Substitutions in a minibinder against a bacterial HPt domain-containing protein

The starting design is a 73-residue minibinder that lays its second and third helices across a helical face of its target, a bacterial HPt domain-containing protein. All structures and binding outcomes here are computed predictions, and none comes from an experiment.

Starting design: SQRPIDEARRRLREEIPSPAFAEIAVRFFERALAKNIEAERAAGREVTPEVVDRVAEKYARAALLLFFPPPNQ

Target: MIDWRRVNELKDEIGEEDFGEVAEIFLEEVDEVIARLRSSPDPALYEQDMHFLKGSALNLGFRGLSEICGQNETDAANGQGHQIQLEPVFTTYEQSKLEFMTKC

This is the structural model for those sequences.
């Protein structure tokens, strides 16, 4: 699920003619963080990683992803990072990215 | 001209609190800048200092919006 009000705010700030390129390049950066989490997860970095992913999700209106990463960030901050499962993060990100790219 | 580019990189590293996120923002900025400069050259237009300054300012600002999100994150 995507918060399209947020997407439109970002379009207004960046400019509609540039937004597609900005979003594409931004998602490439998010993809790199996701890829690192897939290939080389480090629980010591989960709070930082979930904070980044939560913020990135909020900026593009990826509500589902932001909720998952917010809970994971909280768990990591409370010393419960060992309970975090990354697969829901990966699945929700890919679904949100597909919806975003289909409707943009 | 490298000066607007160097200033943009410095700004991103100074204003984004996490060094790791700042480096990601710098990479975003550099990719966006390179793509836009390449597009100008492919169109046969001159890449003037004014063009570089405008593109650098635009994408430095975009990087700050994307990598320093609002407080309600």
């Amino acid at each position: 699920m995507i918060d399209w009000r947020r997407v439109n705010e970002l379009k207004d700030e960046i400019g509609e003619e540039d937004f597609g390129e900005v979003a594409e390049i931004f998602l490439e950066e998010v993809d790199e963080v996701i890829a690192r989490l897939r290939s080389s997860p480090d629980p010591a970095l989960y709070e930082q990683d979930m904070h980044f992913l939560k913020g990135s999700a909020l900026n593009l209106g990826f509500r589902g992803l932001s909720e998952i990463c917010g809970q994971n960030e909280t768990d990591a901050a409370n010393g419960q990072g060992h309970q975090i499962q990354l697969e829901p993060v990966f699945t929700t990100y890919e679904q949100s990215k597909l919806e975003f790219m289909t409707k943009c | 001209s490298q000066r607007p580019i160097d200033e943009a990189r410095r700004r991103l590293r100074e204003e984004i609190p996490s060094p790791a996120f700042a480096e990601i923002a710098v990479r975003f900025f550099e990719r966006a800048l390179a793509k836009n400069i390449e597009a100008e050259r492919a169109a046969g237009r001159e890449v003037t200092p004014e063009v570089v300054d405008r593109v650098a300012e635009k994408y430095a600002r975009a990087a700050l919006l994307l990598f320093f999100p609002p407080p309600n994150q």

Binder F28, L66 and F67 gather around target F26, with F28 also reaching target V22 and I25, while binder F21 and I24 rest against target F52. Binder R27, R31, K35 and K58 form salt bridges with acidic target residues. Each mutant is compared with the parent sequence, meaning the best design so far.

1. What happens with F67Y and F68G, where helix 3 runs into a loop? Predicted affinity increases, and this mutant becomes the parent sequence. Y67 lies against target F26 just as the phenylalanine does. Position 68 goes from having no stable contact to forming a backbone hydrogen bond with target N59. Glycine's flexibility may allow that bond, although the two substitutions are not tested separately.

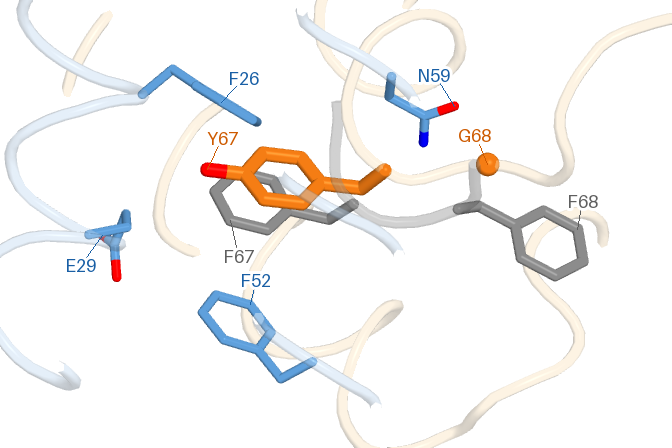
F67Y and F68G near target F26, E29, F52 and N59, with old side chains in gray, new ones in orange and target residues in blue. In every panel, a dashed line is a polar contact in that particular model; the text goes by what most predictions agree on, which may be fewer bonds.

2. How does the binder respond to A39R with Y67F? Predicted binding is about the same, so the parent sequence stays. Position 39, previously out of contact, forms a salt bridge with target E21, and F67 touches target F52 as well as F26. Binder A62, however, loses target V22. New contacts need not add up to a better design.

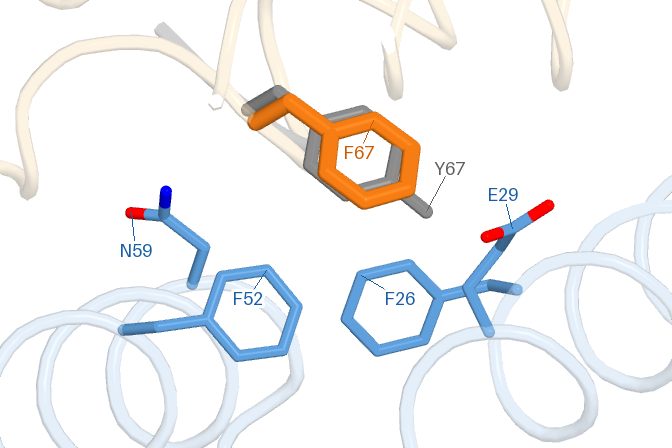
Y67F beside target F26, E29, F52 and N59.

3. What comes of replacing two lysines through K35F and K58A? The result is a predicted loss, and neither is kept. Position 35 trades the hydrophobic target I25 for the charged E21, an unlikely match for phenylalanine. A58 gives up the salt bridge and packing with target D18. Removing positive charge beside an acidic surface is a plausible cause.

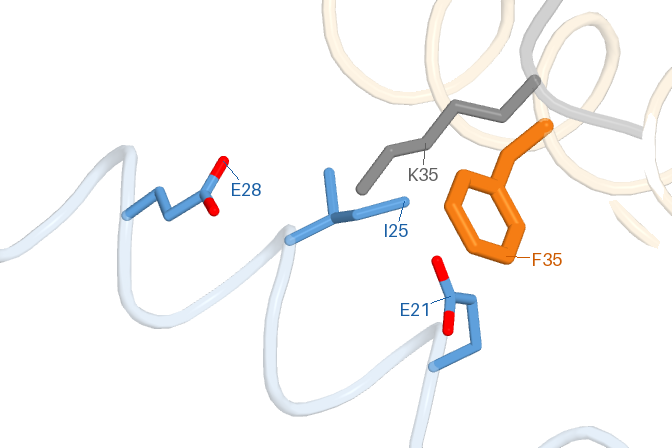
K35F with target E21, I25 and E28.

4. Does F21T, in helix 2, make a difference? Predicted affinity holds steady, and the parent sequence keeps F21. The ring covers target H51, F52 and G55, whereas threonine only grazes F52. This aromatic contact seems dispensable, though a hydrogen bond gained between binder N36 and target E21 may compensate.

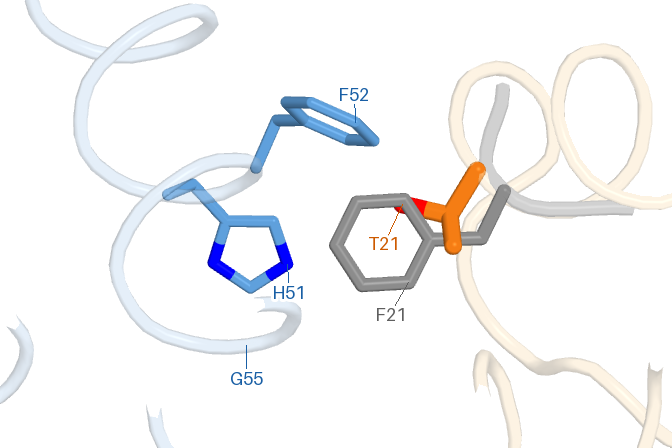
F21T next to target H51, F52 and G55.

5. How do N36G and Y59R fare together? They bring a predicted gain, and both are carried forward. Position 36 hardly meets target E21 before or after. At 59, tyrosine's hydrogen bond to target E21 gives way to salt bridges with target D18 and E21, while contact with V22 remains. Arginine probably suits this spot because its long stem can lie on the valine while its charged tip reaches the acids.

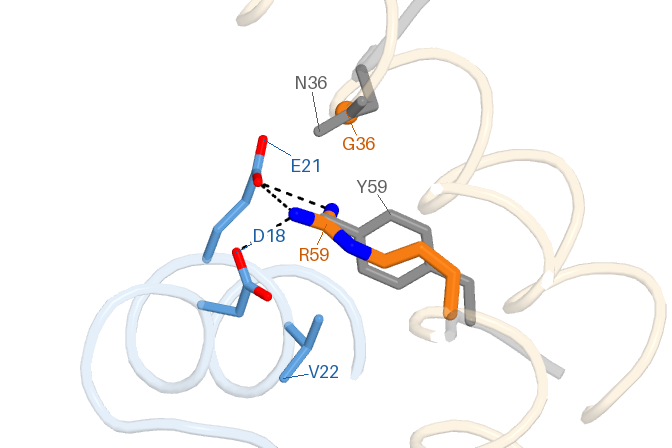
Y59R and N36G with target D18, E21 and V22.

6. What follows from R27K and R59E? Predicted affinity decreases sharply, and the mutant is set aside. K27 lacks the arginine's salt bridge to target E29. E59 loses the bridges to target D18 and E21 and only brushes V22. Repulsion between glutamate and those acids is a likely contributor, but its share cannot be separated from that of R27K.

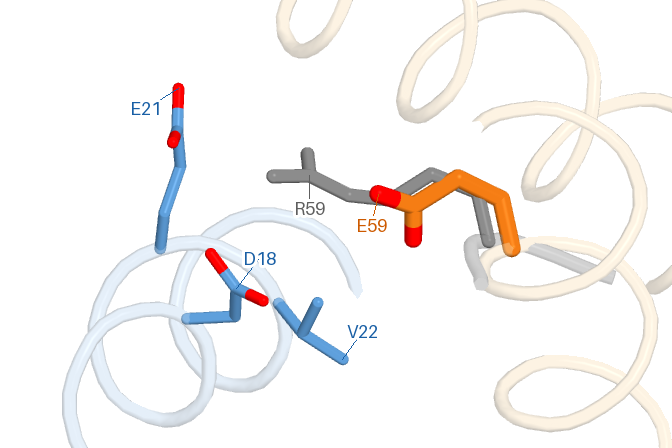
R59E near target D18, E21 and V22.

7. What does R31A do on its own? It leaves predicted binding essentially unchanged and is not adopted. The salt bridge to target E29 disappears, and alanine makes only glancing contact with target I25. Binder R27 also pairs with target E29, which may make the bridge from R31 redundant.

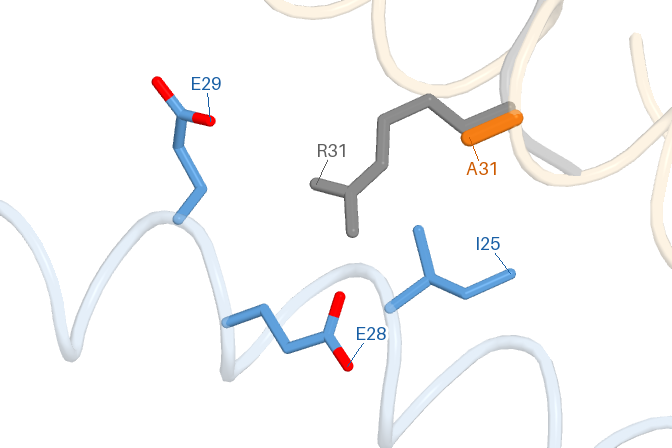
R31A alongside target I25, E28 and E29.

8. What is the effect of F21V combined with L66W? There is a large predicted loss, and the parent sequence stands. V21 lets go of target H51 and F52. W66 keeps leucine's contacts with target L10, F26 and N59 and spreads onto I14, F19, V22, A23 and L60, but binder G68 loses its hydrogen bond to target N59. Since F21T is tolerated, suspicion falls on tryptophan's bulk, though L66W is not tested alone.

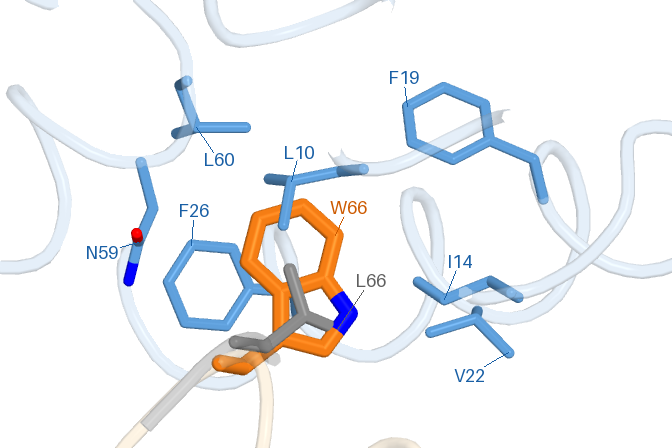
L66W among target L10, I14, F19, V22, F26, N59 and L60.

9. Where do R59Y and L66M lead? Predicted affinity decreases, so both are dropped. Tyrosine still rests on target V22 but cannot form the salt bridges to D18 and E21. Methionine preserves leucine's contacts and adds target V22. The missing charge at 59 is the simpler explanation, although methionine may have a cost of its own.

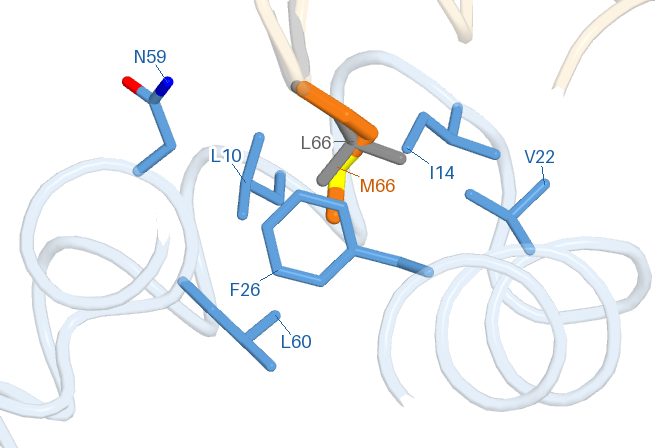
L66M with target L10, V22, F26 and N59.

10. What if I24A shortens a side chain on helix 2? The substitution gives a predicted gain and enters the parent sequence. Alanine touches target F52 as isoleucine does, and binder L65 loses contact with target I14. These contacts do not explain the result; alanine's strong preference for helices is one possibility.

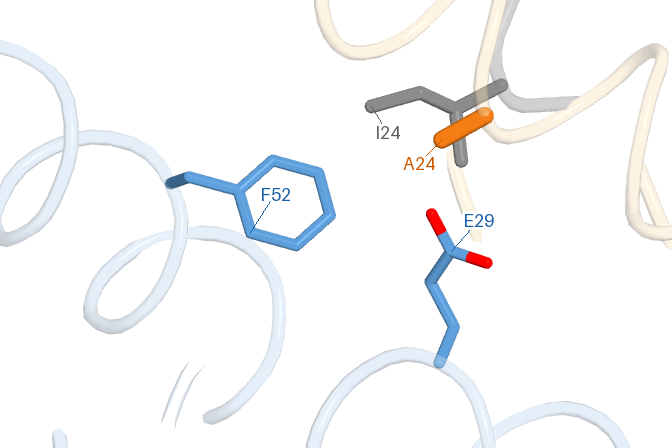
I24A beside target E29 and F52.

11. How does a mutant carrying K35A, K58H and Y67F compare? Its predicted affinity increases, making it the new parent sequence. A35 keeps target E21 but leaves I25. H58 exchanges lysine's salt bridges to target E17 and D18 for packing against I14 and D18 and a hydrogen bond to the I14 backbone. F67 stays on target F26 and adds E29. Histidine's close fit may outweigh the lost charge pairs, but no single substitution can take the credit.

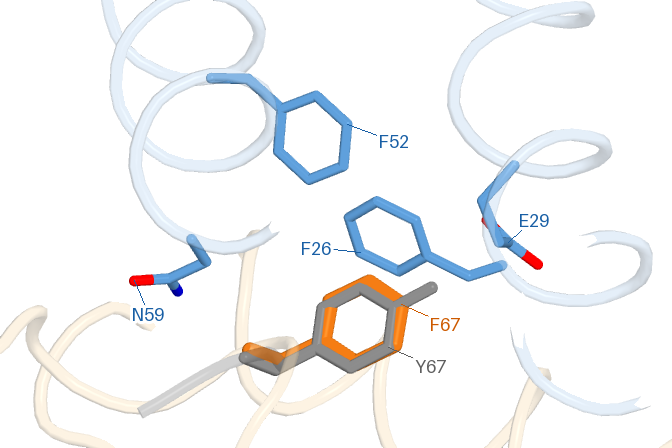
Y67F shown with target F26, E29, F52 and N59.

12. Do R61E and L65I, both in helix 3, change anything? The prediction is about level, and neither is retained. E61 loses arginine's hydrogen bond to the backbone of target E13. I65 still leans on target E13 but lacks the backbone hydrogen bond to R6, while binder L66 picks up target I14. This edge of the interface appears forgiving.

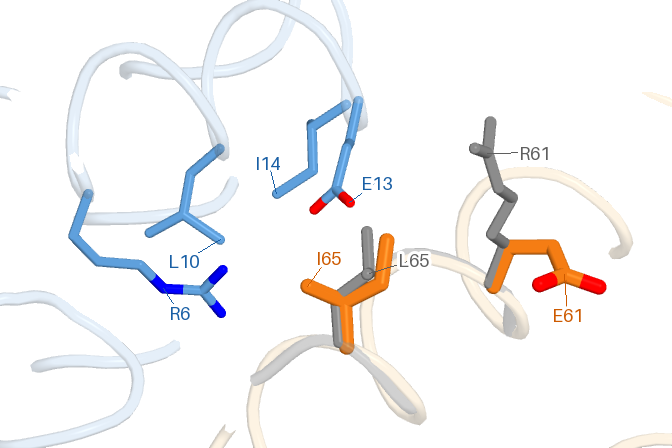
L65I and R61E near target R6, L10, E13 and I14.

13. What results from R59D with G68S? A predicted loss follows, leaving the parent sequence in place. Serine preserves the backbone hydrogen bond to target N59. Aspartate, however, loses arginine's hold on target D18, E21 and V22. Short and negatively charged, it seems poorly suited both to reaching the valine and to facing the acids.

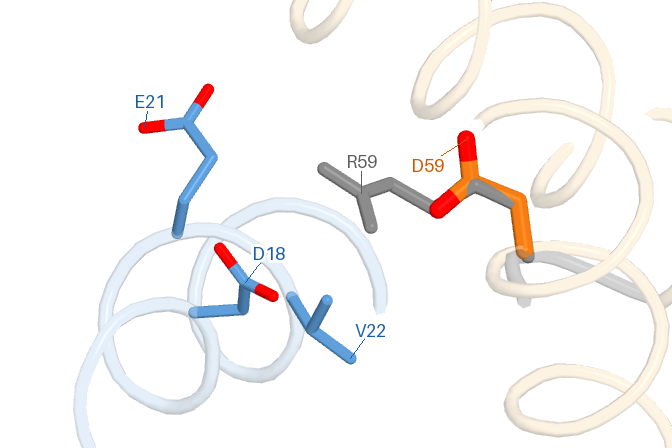
R59D with target D18, E21 and V22.

14. What about R59K, which swaps one positive residue for another? Predicted affinity decreases, and arginine stays. Lysine only skims target D18 and V22 and forms neither of the salt bridges to D18 and E21. Because this substitution comes alone, it suggests that charge is not enough: arginine's reach and broad guanidinium group probably matter too.

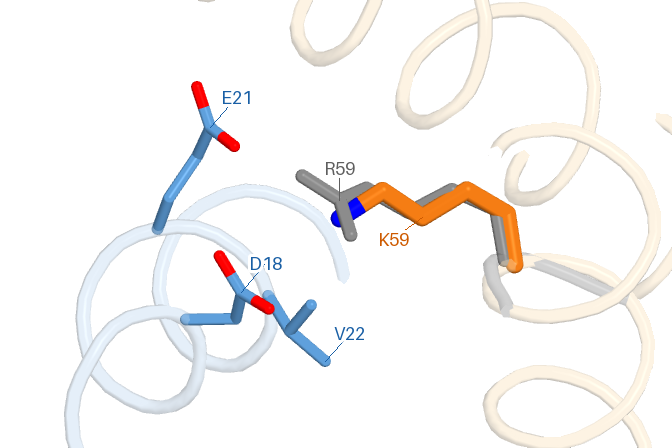
R59K beside target D18, E21 and V22.

15. How do L66F and P71N affect the design? Predicted binding scarcely moves, and neither is taken up. F66 keeps target F26 and the backbone hydrogen bond to N59, trading L10 for I14, V22 and A23. N71 loses proline's faint contact with target R6. Position 66 apparently has room for a phenyl ring, with no evident benefit in this pairing.

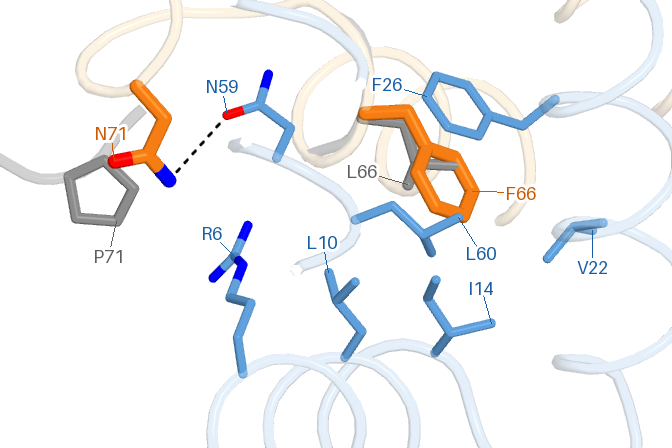
L66F and P71N with target R6, L10, I14, V22, F26 and N59.

16. What does A32R bring to helix 2? It brings a large predicted loss and is discarded. Alanine sits just within reach of target I25, whereas the arginine mutant cannot be placed reliably on the target, so there are no new contacts to interpret. A long side chain may simply not fit here.

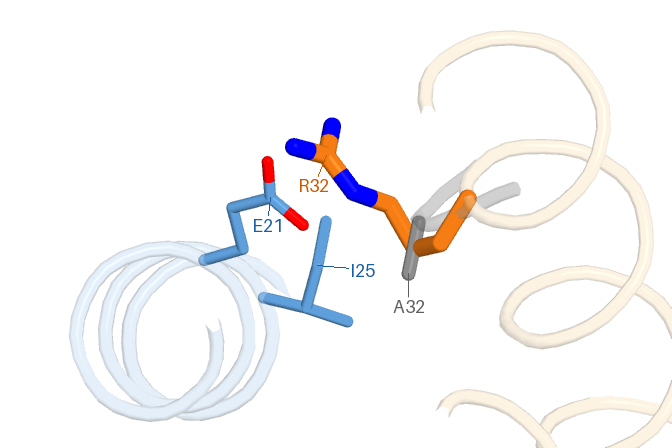
A32R near target E21 and I25.

17. What happens when A24Y accompanies F28K? Predicted affinity decreases steeply, and the parent sequence is retained. Y24 loses alanine's contact with target F52. Position 28 leaves target V22, I25 and F26 to form salt bridges with E29 and E32. The binder shifts, and its F21 comes away from target H51, F52 and G55. Loss of a hydrophobic anchor at 28 is a likely cause, though tyrosine's bulk may contribute.

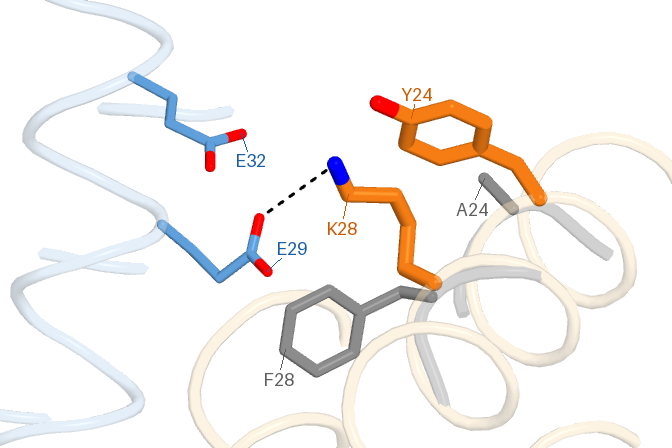
F28K and A24Y with target E29 and E32, the old binder overlaid on the new pose.

The best design overall is mutant 11, which differs from the start by I24A, K35A, N36G, K58H, Y59R and F68G, with position 67 back at phenylalanine. It shows a large predicted gain over the starting design, and its interface is modelled with confidence.

Final design: SQRPIDEARRRLREEIPSPAFAEAAVRFFERALAAGIEAERAAGREVTPEVVDRVAEHRARAALLLFGPPPNQ

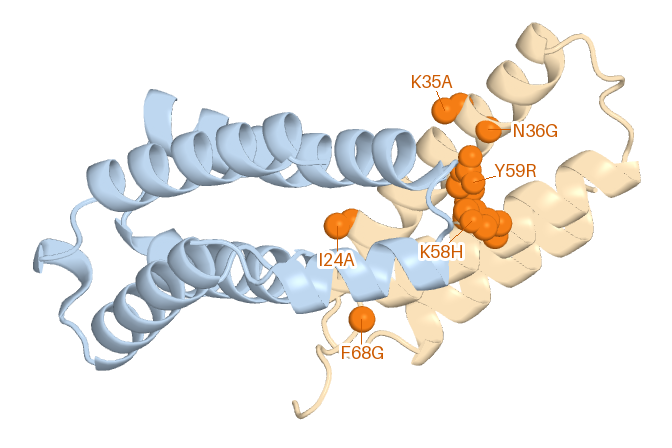
The final complex, with the target in pale blue, the binder in pale orange and side chains that differ from the start as orange spheres.

For this target, the predictions favor a hydrophobic center, with binder F28, L66 and F67 around target F26, and arginine at binder position 59 to span target D18 and E21 while resting on V22. They also favor alanine at binder position 24, against target F52. Binder H58, bonded to the backbone of target I14, and binder G68, bonded to target N59, belong to favorable combinations, though neither is tested alone. Binder positions 21, 31, 61 and 65 appear more tolerant.

The predictions argue against acidic residues or even lysine at binder position 59, and against arginine in place of the small A32. Paired substitutions also cast doubt on lysine at 28 and tryptophan at 66. Extra contacts alone do not ensure a predicted gain; the size and chemistry of each side chain seem to matter more.